# Fitting a helical minibinder to an ArsR-family regulator

The target is an ArsR-family transcriptional regulator from Parvarchaeum, possibly just one domain of it: MKNVTSLFFEAFSNKNRFEILMQLRNKELCAGELQQKLKIEQTNLSHDLKCLLNCRFISVRKDGRKRIYRINNETKELVDEVANHIKNYEVYLKKCGILKEEQNGRI

The starting binder has 68 residues: QSLRELVDLFLDPNVSPEEKEKIAEEIIRKIEEILENGEDDEEDKKLIRRAIVEVVAYKIFEQILLSQ

The site is mostly helical. One stretch of the target supplies N3, T5, F9, F12, S13, N14, K15 and F18, and another runs from E77 to L93. The binder meets them mainly with helix 3, helped by helix 2. All structures and binding changes here come from computation, not observation. Each step modifies the incumbent, meaning the best design so far.

## Helix 3, from R49 to Q63

With A57M/Q63T, the complex is likely far looser than with the starting design. Binder A57 sits against target H85, while Q63 hydrogen-bonds to the backbone of target S13 and K15. Methionine may crowd the first spot and threonine may fall short of the second, but the variant has no reliable pose to check.

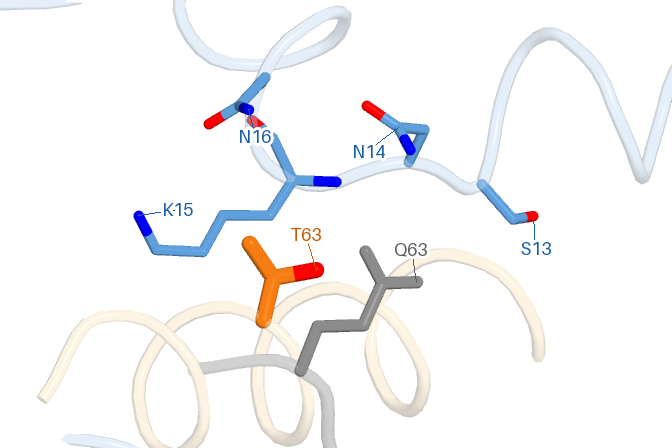
Q63T near target S13, N14 and K15, overlaid on the earlier pose, with the old side chain gray, the new one orange and target residues blue. In every panel, a dashed line is a polar contact in that particular model; the text follows the consensus of the predictions, so the two can differ.

The next change is I60V/Q63E, and the predicted hold on the target is looser. Valine shortens a side chain that rests on target S13, F18 and I86, and glutamate cannot donate hydrogen bonds as glutamine does. Either could matter, and the variant's placement is uncertain.

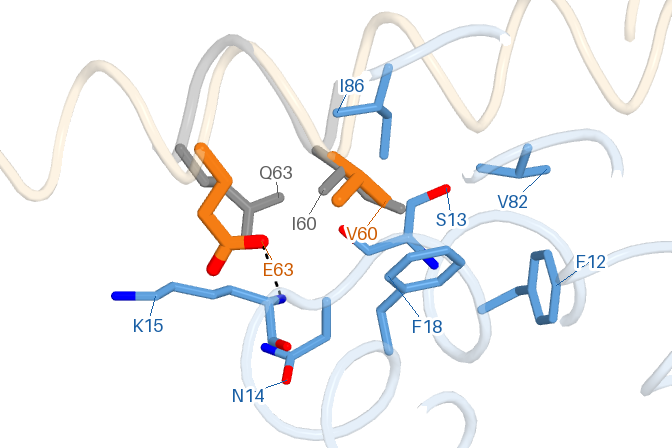
I60V/Q63E with target S13, K15, F18 and I86.

For R49Y/Q63L, computed binding is far weaker than the incumbent's. Tyrosine cannot reproduce the salt bridges from R49 to target E77 and E81, and leucine has no polar tip for the backbone around K15. Again, no dependable pose emerges.

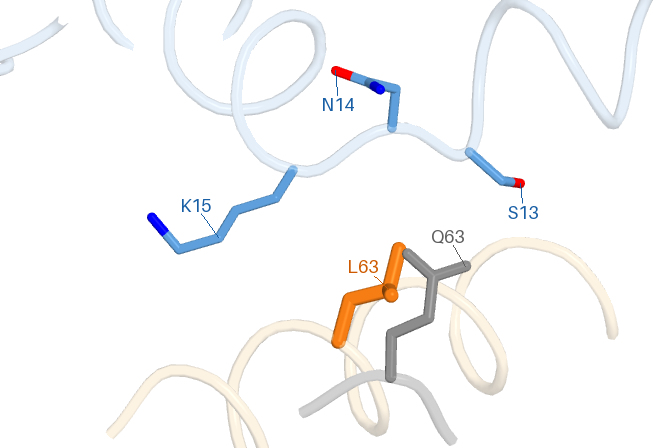
Q63L beside target S13, N14 and K15.

Following R49F, the target is expected to be bound about as well as before. The ring trades both salt bridges for packing against target E77, L78 and E81, and binder I31 picks up T5. So the charge looks replaceable here, which casts suspicion on Q63L in the previous step. The starting design remains the incumbent.

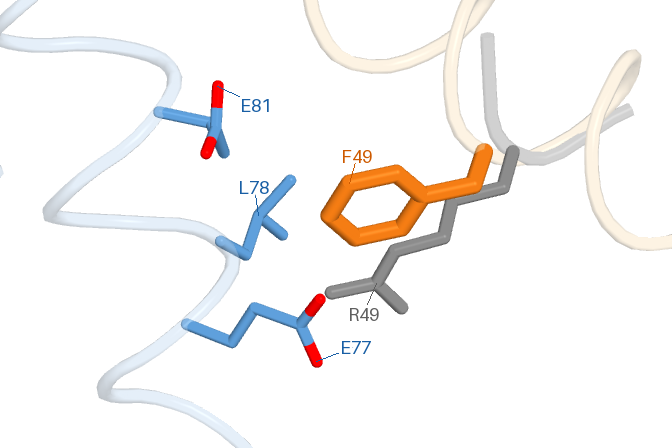
R49F with target E77, L78 and E81.

## The F9 patch and the H85–Y89 flank

Against the target, V56L is predicted to perform far better, and it becomes the incumbent. Valine touches target F9, F12 and V82; leucine keeps these and reaches S13 and L78. Binder R49, I60 and F61 also gain contact with target L78, F12 and E90, respectively. The longer side chain probably fills a hydrophobic hollow that valine leaves partly empty.

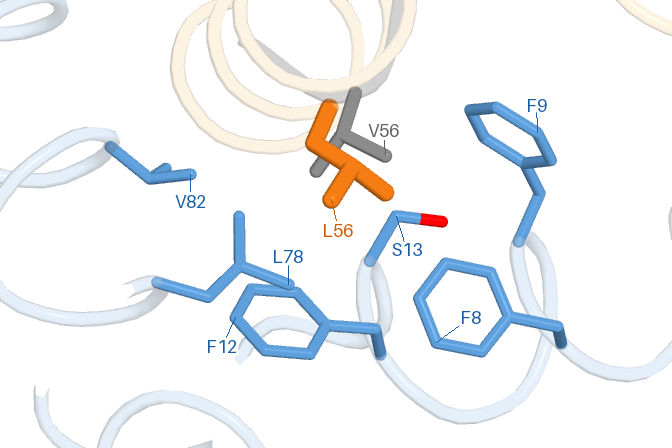
V56L among target F9, F12, S13, L78 and V82.

The complex bearing I28L is likely far looser than the incumbent's. In helix 2, isoleucine lies against target F9, and leucine touches both F9 and T5. The contacts don't explain the loss.

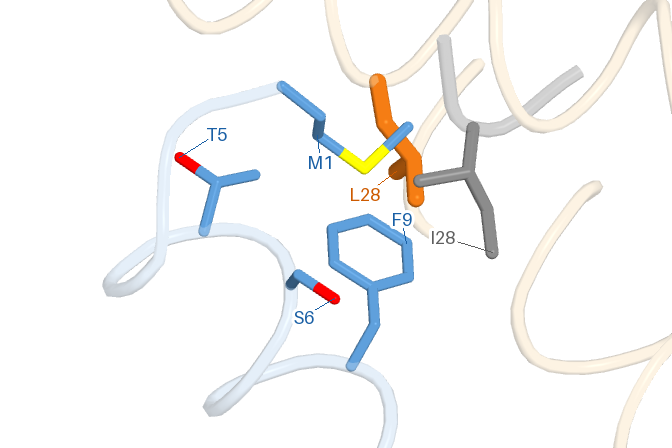
I28L near target T5, S6 and F9.

With A57E/F61N, the modelled hold is much looser. Binder A57 nestles against target H85 and Y89, and F61 covers Y89, E90 and L93. Putting a charge and a small amide on this face plausibly costs hydrophobic burial, though the variant cannot be placed with confidence.

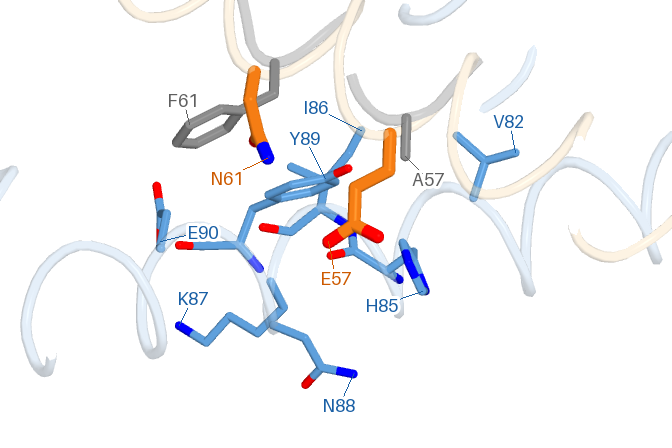
A57E/F61N overlaid on the earlier pose, near target H85, I86, Y89 and E90.

Binding of I52Y/L56I/F61Y is computed to be far weaker. Both tyrosines keep their predecessors' partners, but I56 loses target S13 and L78. Binder K59 gains F9, while I31, R49 and I60 each lose a contact. Isoleucine branches early, like valine, and may lack leucine's reach, although the tyrosines could share the blame.

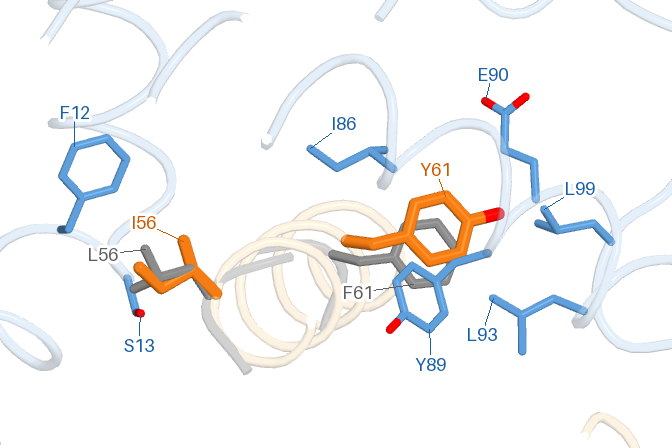
L56I/F61Y with target F12, S13, Y89, E90 and L93.

Following I31M/L56F/A57V, the target is expected to be bound far worse. Binder I31 and L56 both lean on target F9, and A57 on H85 and Y89. The larger replacements may overcrowd this face, but there is no trustworthy pose to confirm it.

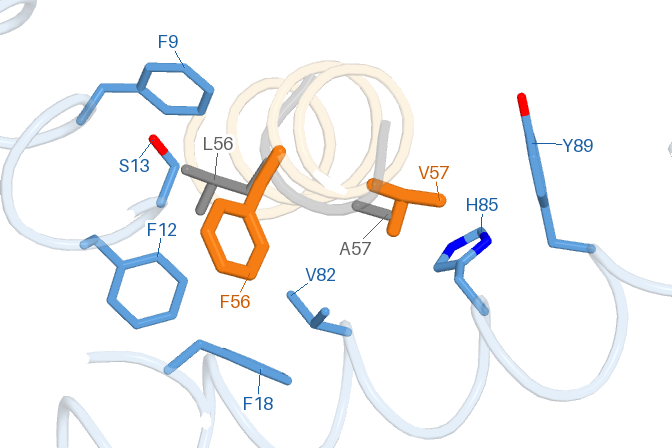
L56F/A57V near target F9, F12, V82, H85 and Y89.

The I31L/R49L form is predicted to perform far worse. L31 still meets target F9, but L49 loses the E81 salt bridge and only grazes L78, and binder F61 leaves E90. Unlike phenylalanine, leucine at 49 seems to offer little packing in exchange for the charge, though I31L may also contribute.

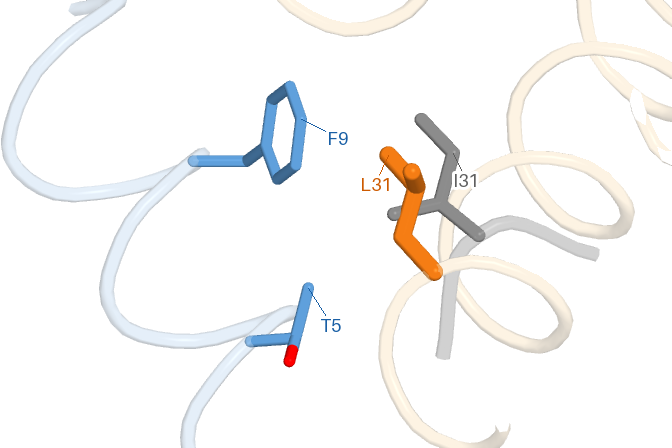
I31L beside target T5 and F9.

With L56M/Y58F/Q63H, the complex is likely much looser. Binder Y58 only brushes target Y89, so the likelier causes are a flexible methionine in the hollow and the loss of Q63's amide. The pose is too uncertain to tell.

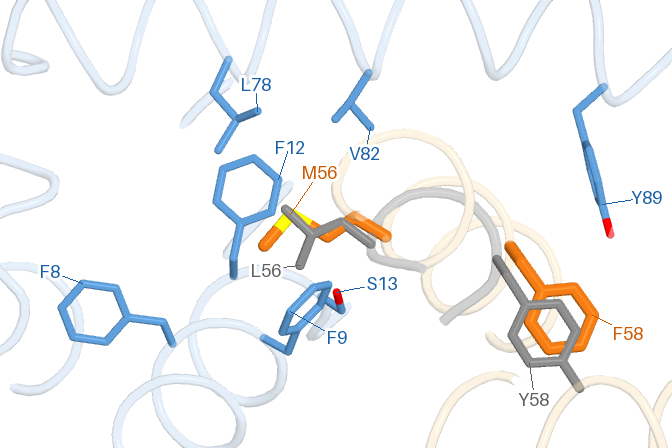
L56M/Y58F with target F9, F12, L78, V82 and Y89.

## The T5 edge and the face of helix 3

The change is E32Q/I52T, and the predicted hold is tighter, so both carry forward. Binder E32 hydrogen-bonds to target N3; Q32 still lies against N3 and T5 but bonds to T5's side chain and backbone instead. T52 keeps isoleucine's contact with F9. An amide's ability to both donate and accept may explain the gain, but neither change is tested alone.

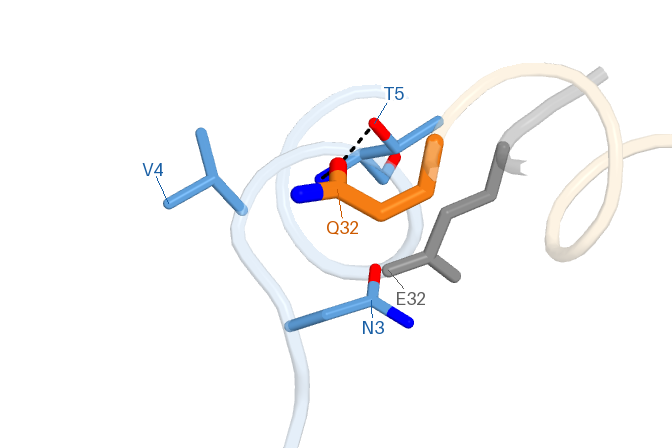
E32Q beside target N3, V4 and T5.

For T52M/L56A/K59E, computed binding is far weaker. M52 adds target F8, but A56 loses S13, L78 and V82, E59 scarcely reaches S13, and binder I60 loses F12. Emptying the hollow is the most plausible cause.

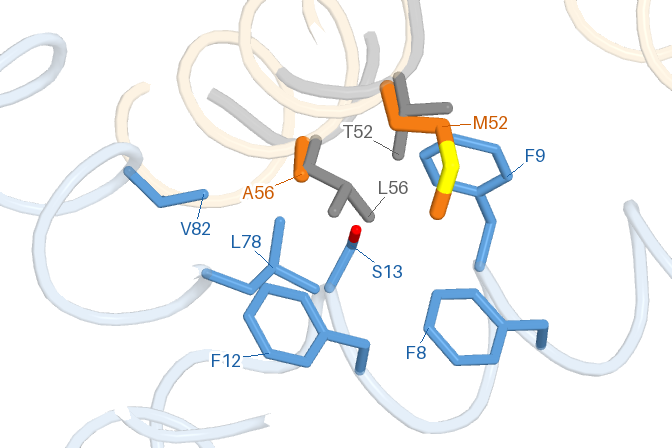
T52M/L56A among target F8, F9, F12, L78 and V82.

Following L56P/K59Y/E62M, the target should be bound far worse, according to the model. Binder E62 has no lasting contact to lose, and K59 rests on target S13. Proline removes the leucine and probably disrupts helix 3, though no reliable pose is available.

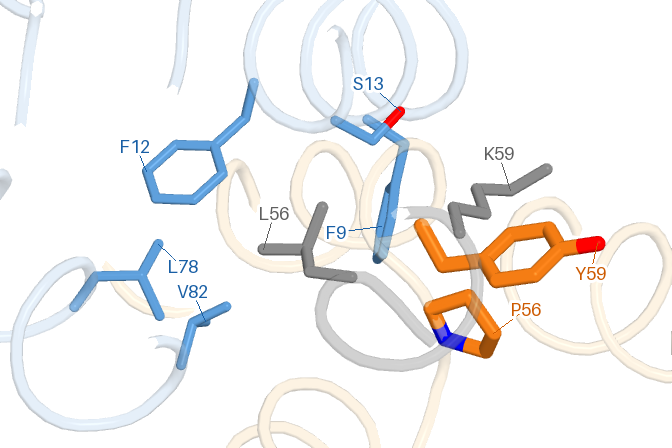
L56P/K59Y overlaid on the earlier pose, near target F9, F12 and S13.

The R49K/L56F/F61L form is expected to perform far worse. K49 keeps the salt bridge to target E81 but loses L78, F56 swaps S13 for F8, and L61 loses L93. Binder I31 and Q63 also lose packing against T5 and K15. A rigid ring at 56 may pry the surfaces apart, but this step doesn't isolate it.

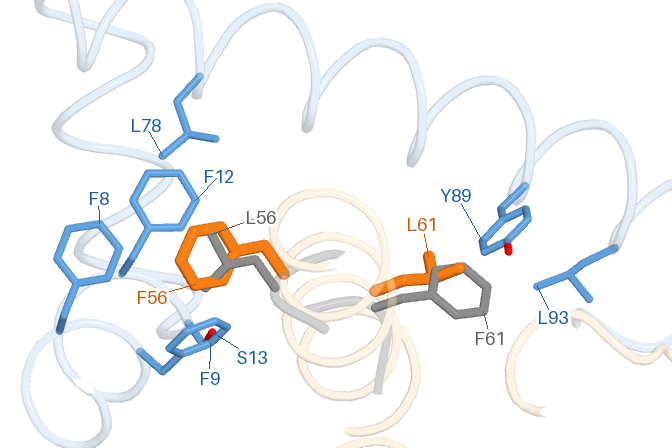
L56F/F61L with target F8, F9, F12, Y89 and L93.

The complex with E54T/K59E/I64M is likely about as tight as the incumbent's. Position 54 trades a hydrogen bond to target H85 for a backbone one to Y89, and E59 bonds to S13. M64 extends from K15 to F18 and I86, which binder F61 now touches too. Gains and losses may cancel, and none of the changes is kept.

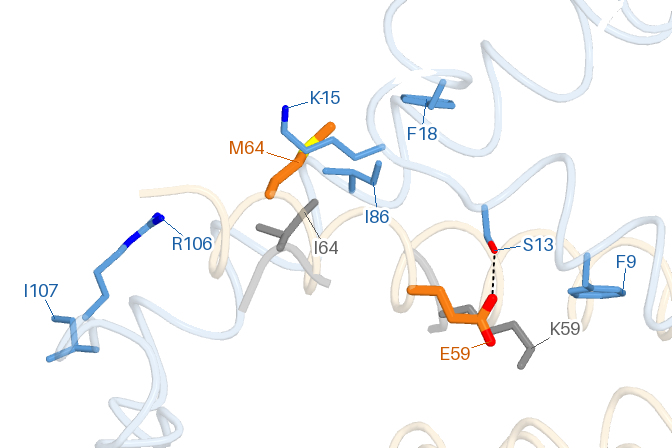
K59E/I64M near target S13, K15, F18 and I86.

## Helices 1 and 2

With F10H/L11E/E21A, the modelled hold is tighter, making this the incumbent. None of the original residues touches the target steadily, and of the replacements only H10 skims Y89. However, binder P13 now meets target Y92, and E54 gains a hydrogen bond to Y89. The effect looks indirect, perhaps a shift in how helix 1 sits, and cannot be assigned to one change.

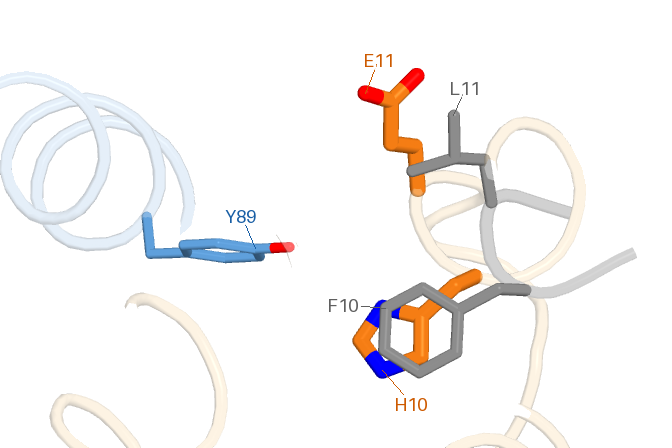
F10H/L11E near target Y89.

For I28F, predicted binding is weaker. The ring touches target T5, S6 and F9, as isoleucine does in the incumbent, but binder I31 loses F9 and Q32 loses its packing on T5. The extra bulk may displace these neighbours.

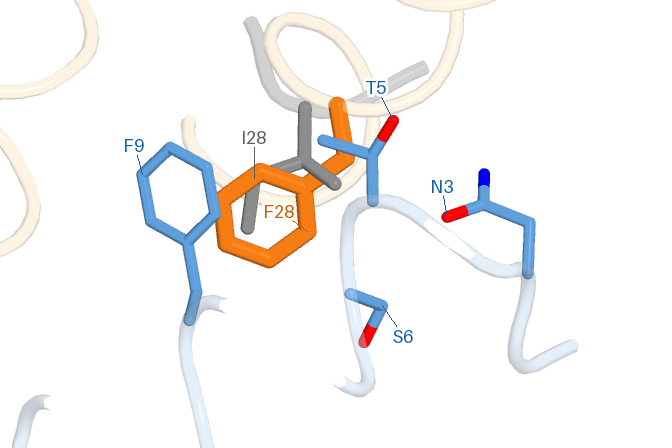
I28F with target N3, T5, S6 and F9.

## The whole interface

The best design carries F10H/L11E/E21A/E32Q/I52T/V56L. It has a confidently modelled interface and is predicted to bind far better than the start: QSLRELVDLHEDPNVSPEEKAKIAEEIIRKIQEILENGEDDEEDKKLIRRATVEVLAYKIFEQILLSQ

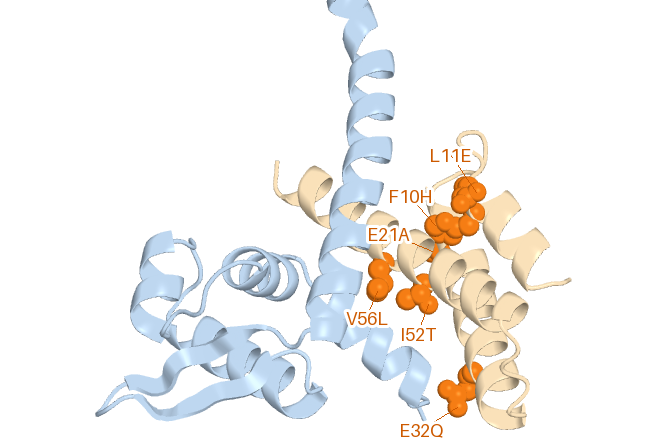
The final complex, with the target pale blue, the binder pale orange and side chains that differ from the start as orange spheres.

The predictions favor leucine at binder position 56, seated among target F9, F12, L78 and V82. This is the clearest single gain, and every variant replacing that leucine fares far worse, though always alongside other changes. Around target F9, they favor isoleucine at binder 28 over leucine or phenylalanine, with I31, T52 and V55 completing the patch.

Further along, the favored arrangement has a small A57 against target H85, a hydrophobic I60 against F18 and I86, and an aromatic F61 against Y89 and L93. At the polar edges, it has Q32 bonding to target T5, E54 to H85 and Y89, and Q63 to the S13 and K15 backbone. Most of these preferences rest on combined changes. Position 49 accepts arginine or phenylalanine near target L78 and E81.

On these predictions, avoid shrinking or stiffening position 56, enlarging 57 or giving up the amide at 63, and don't assume that an extra contact means a better design.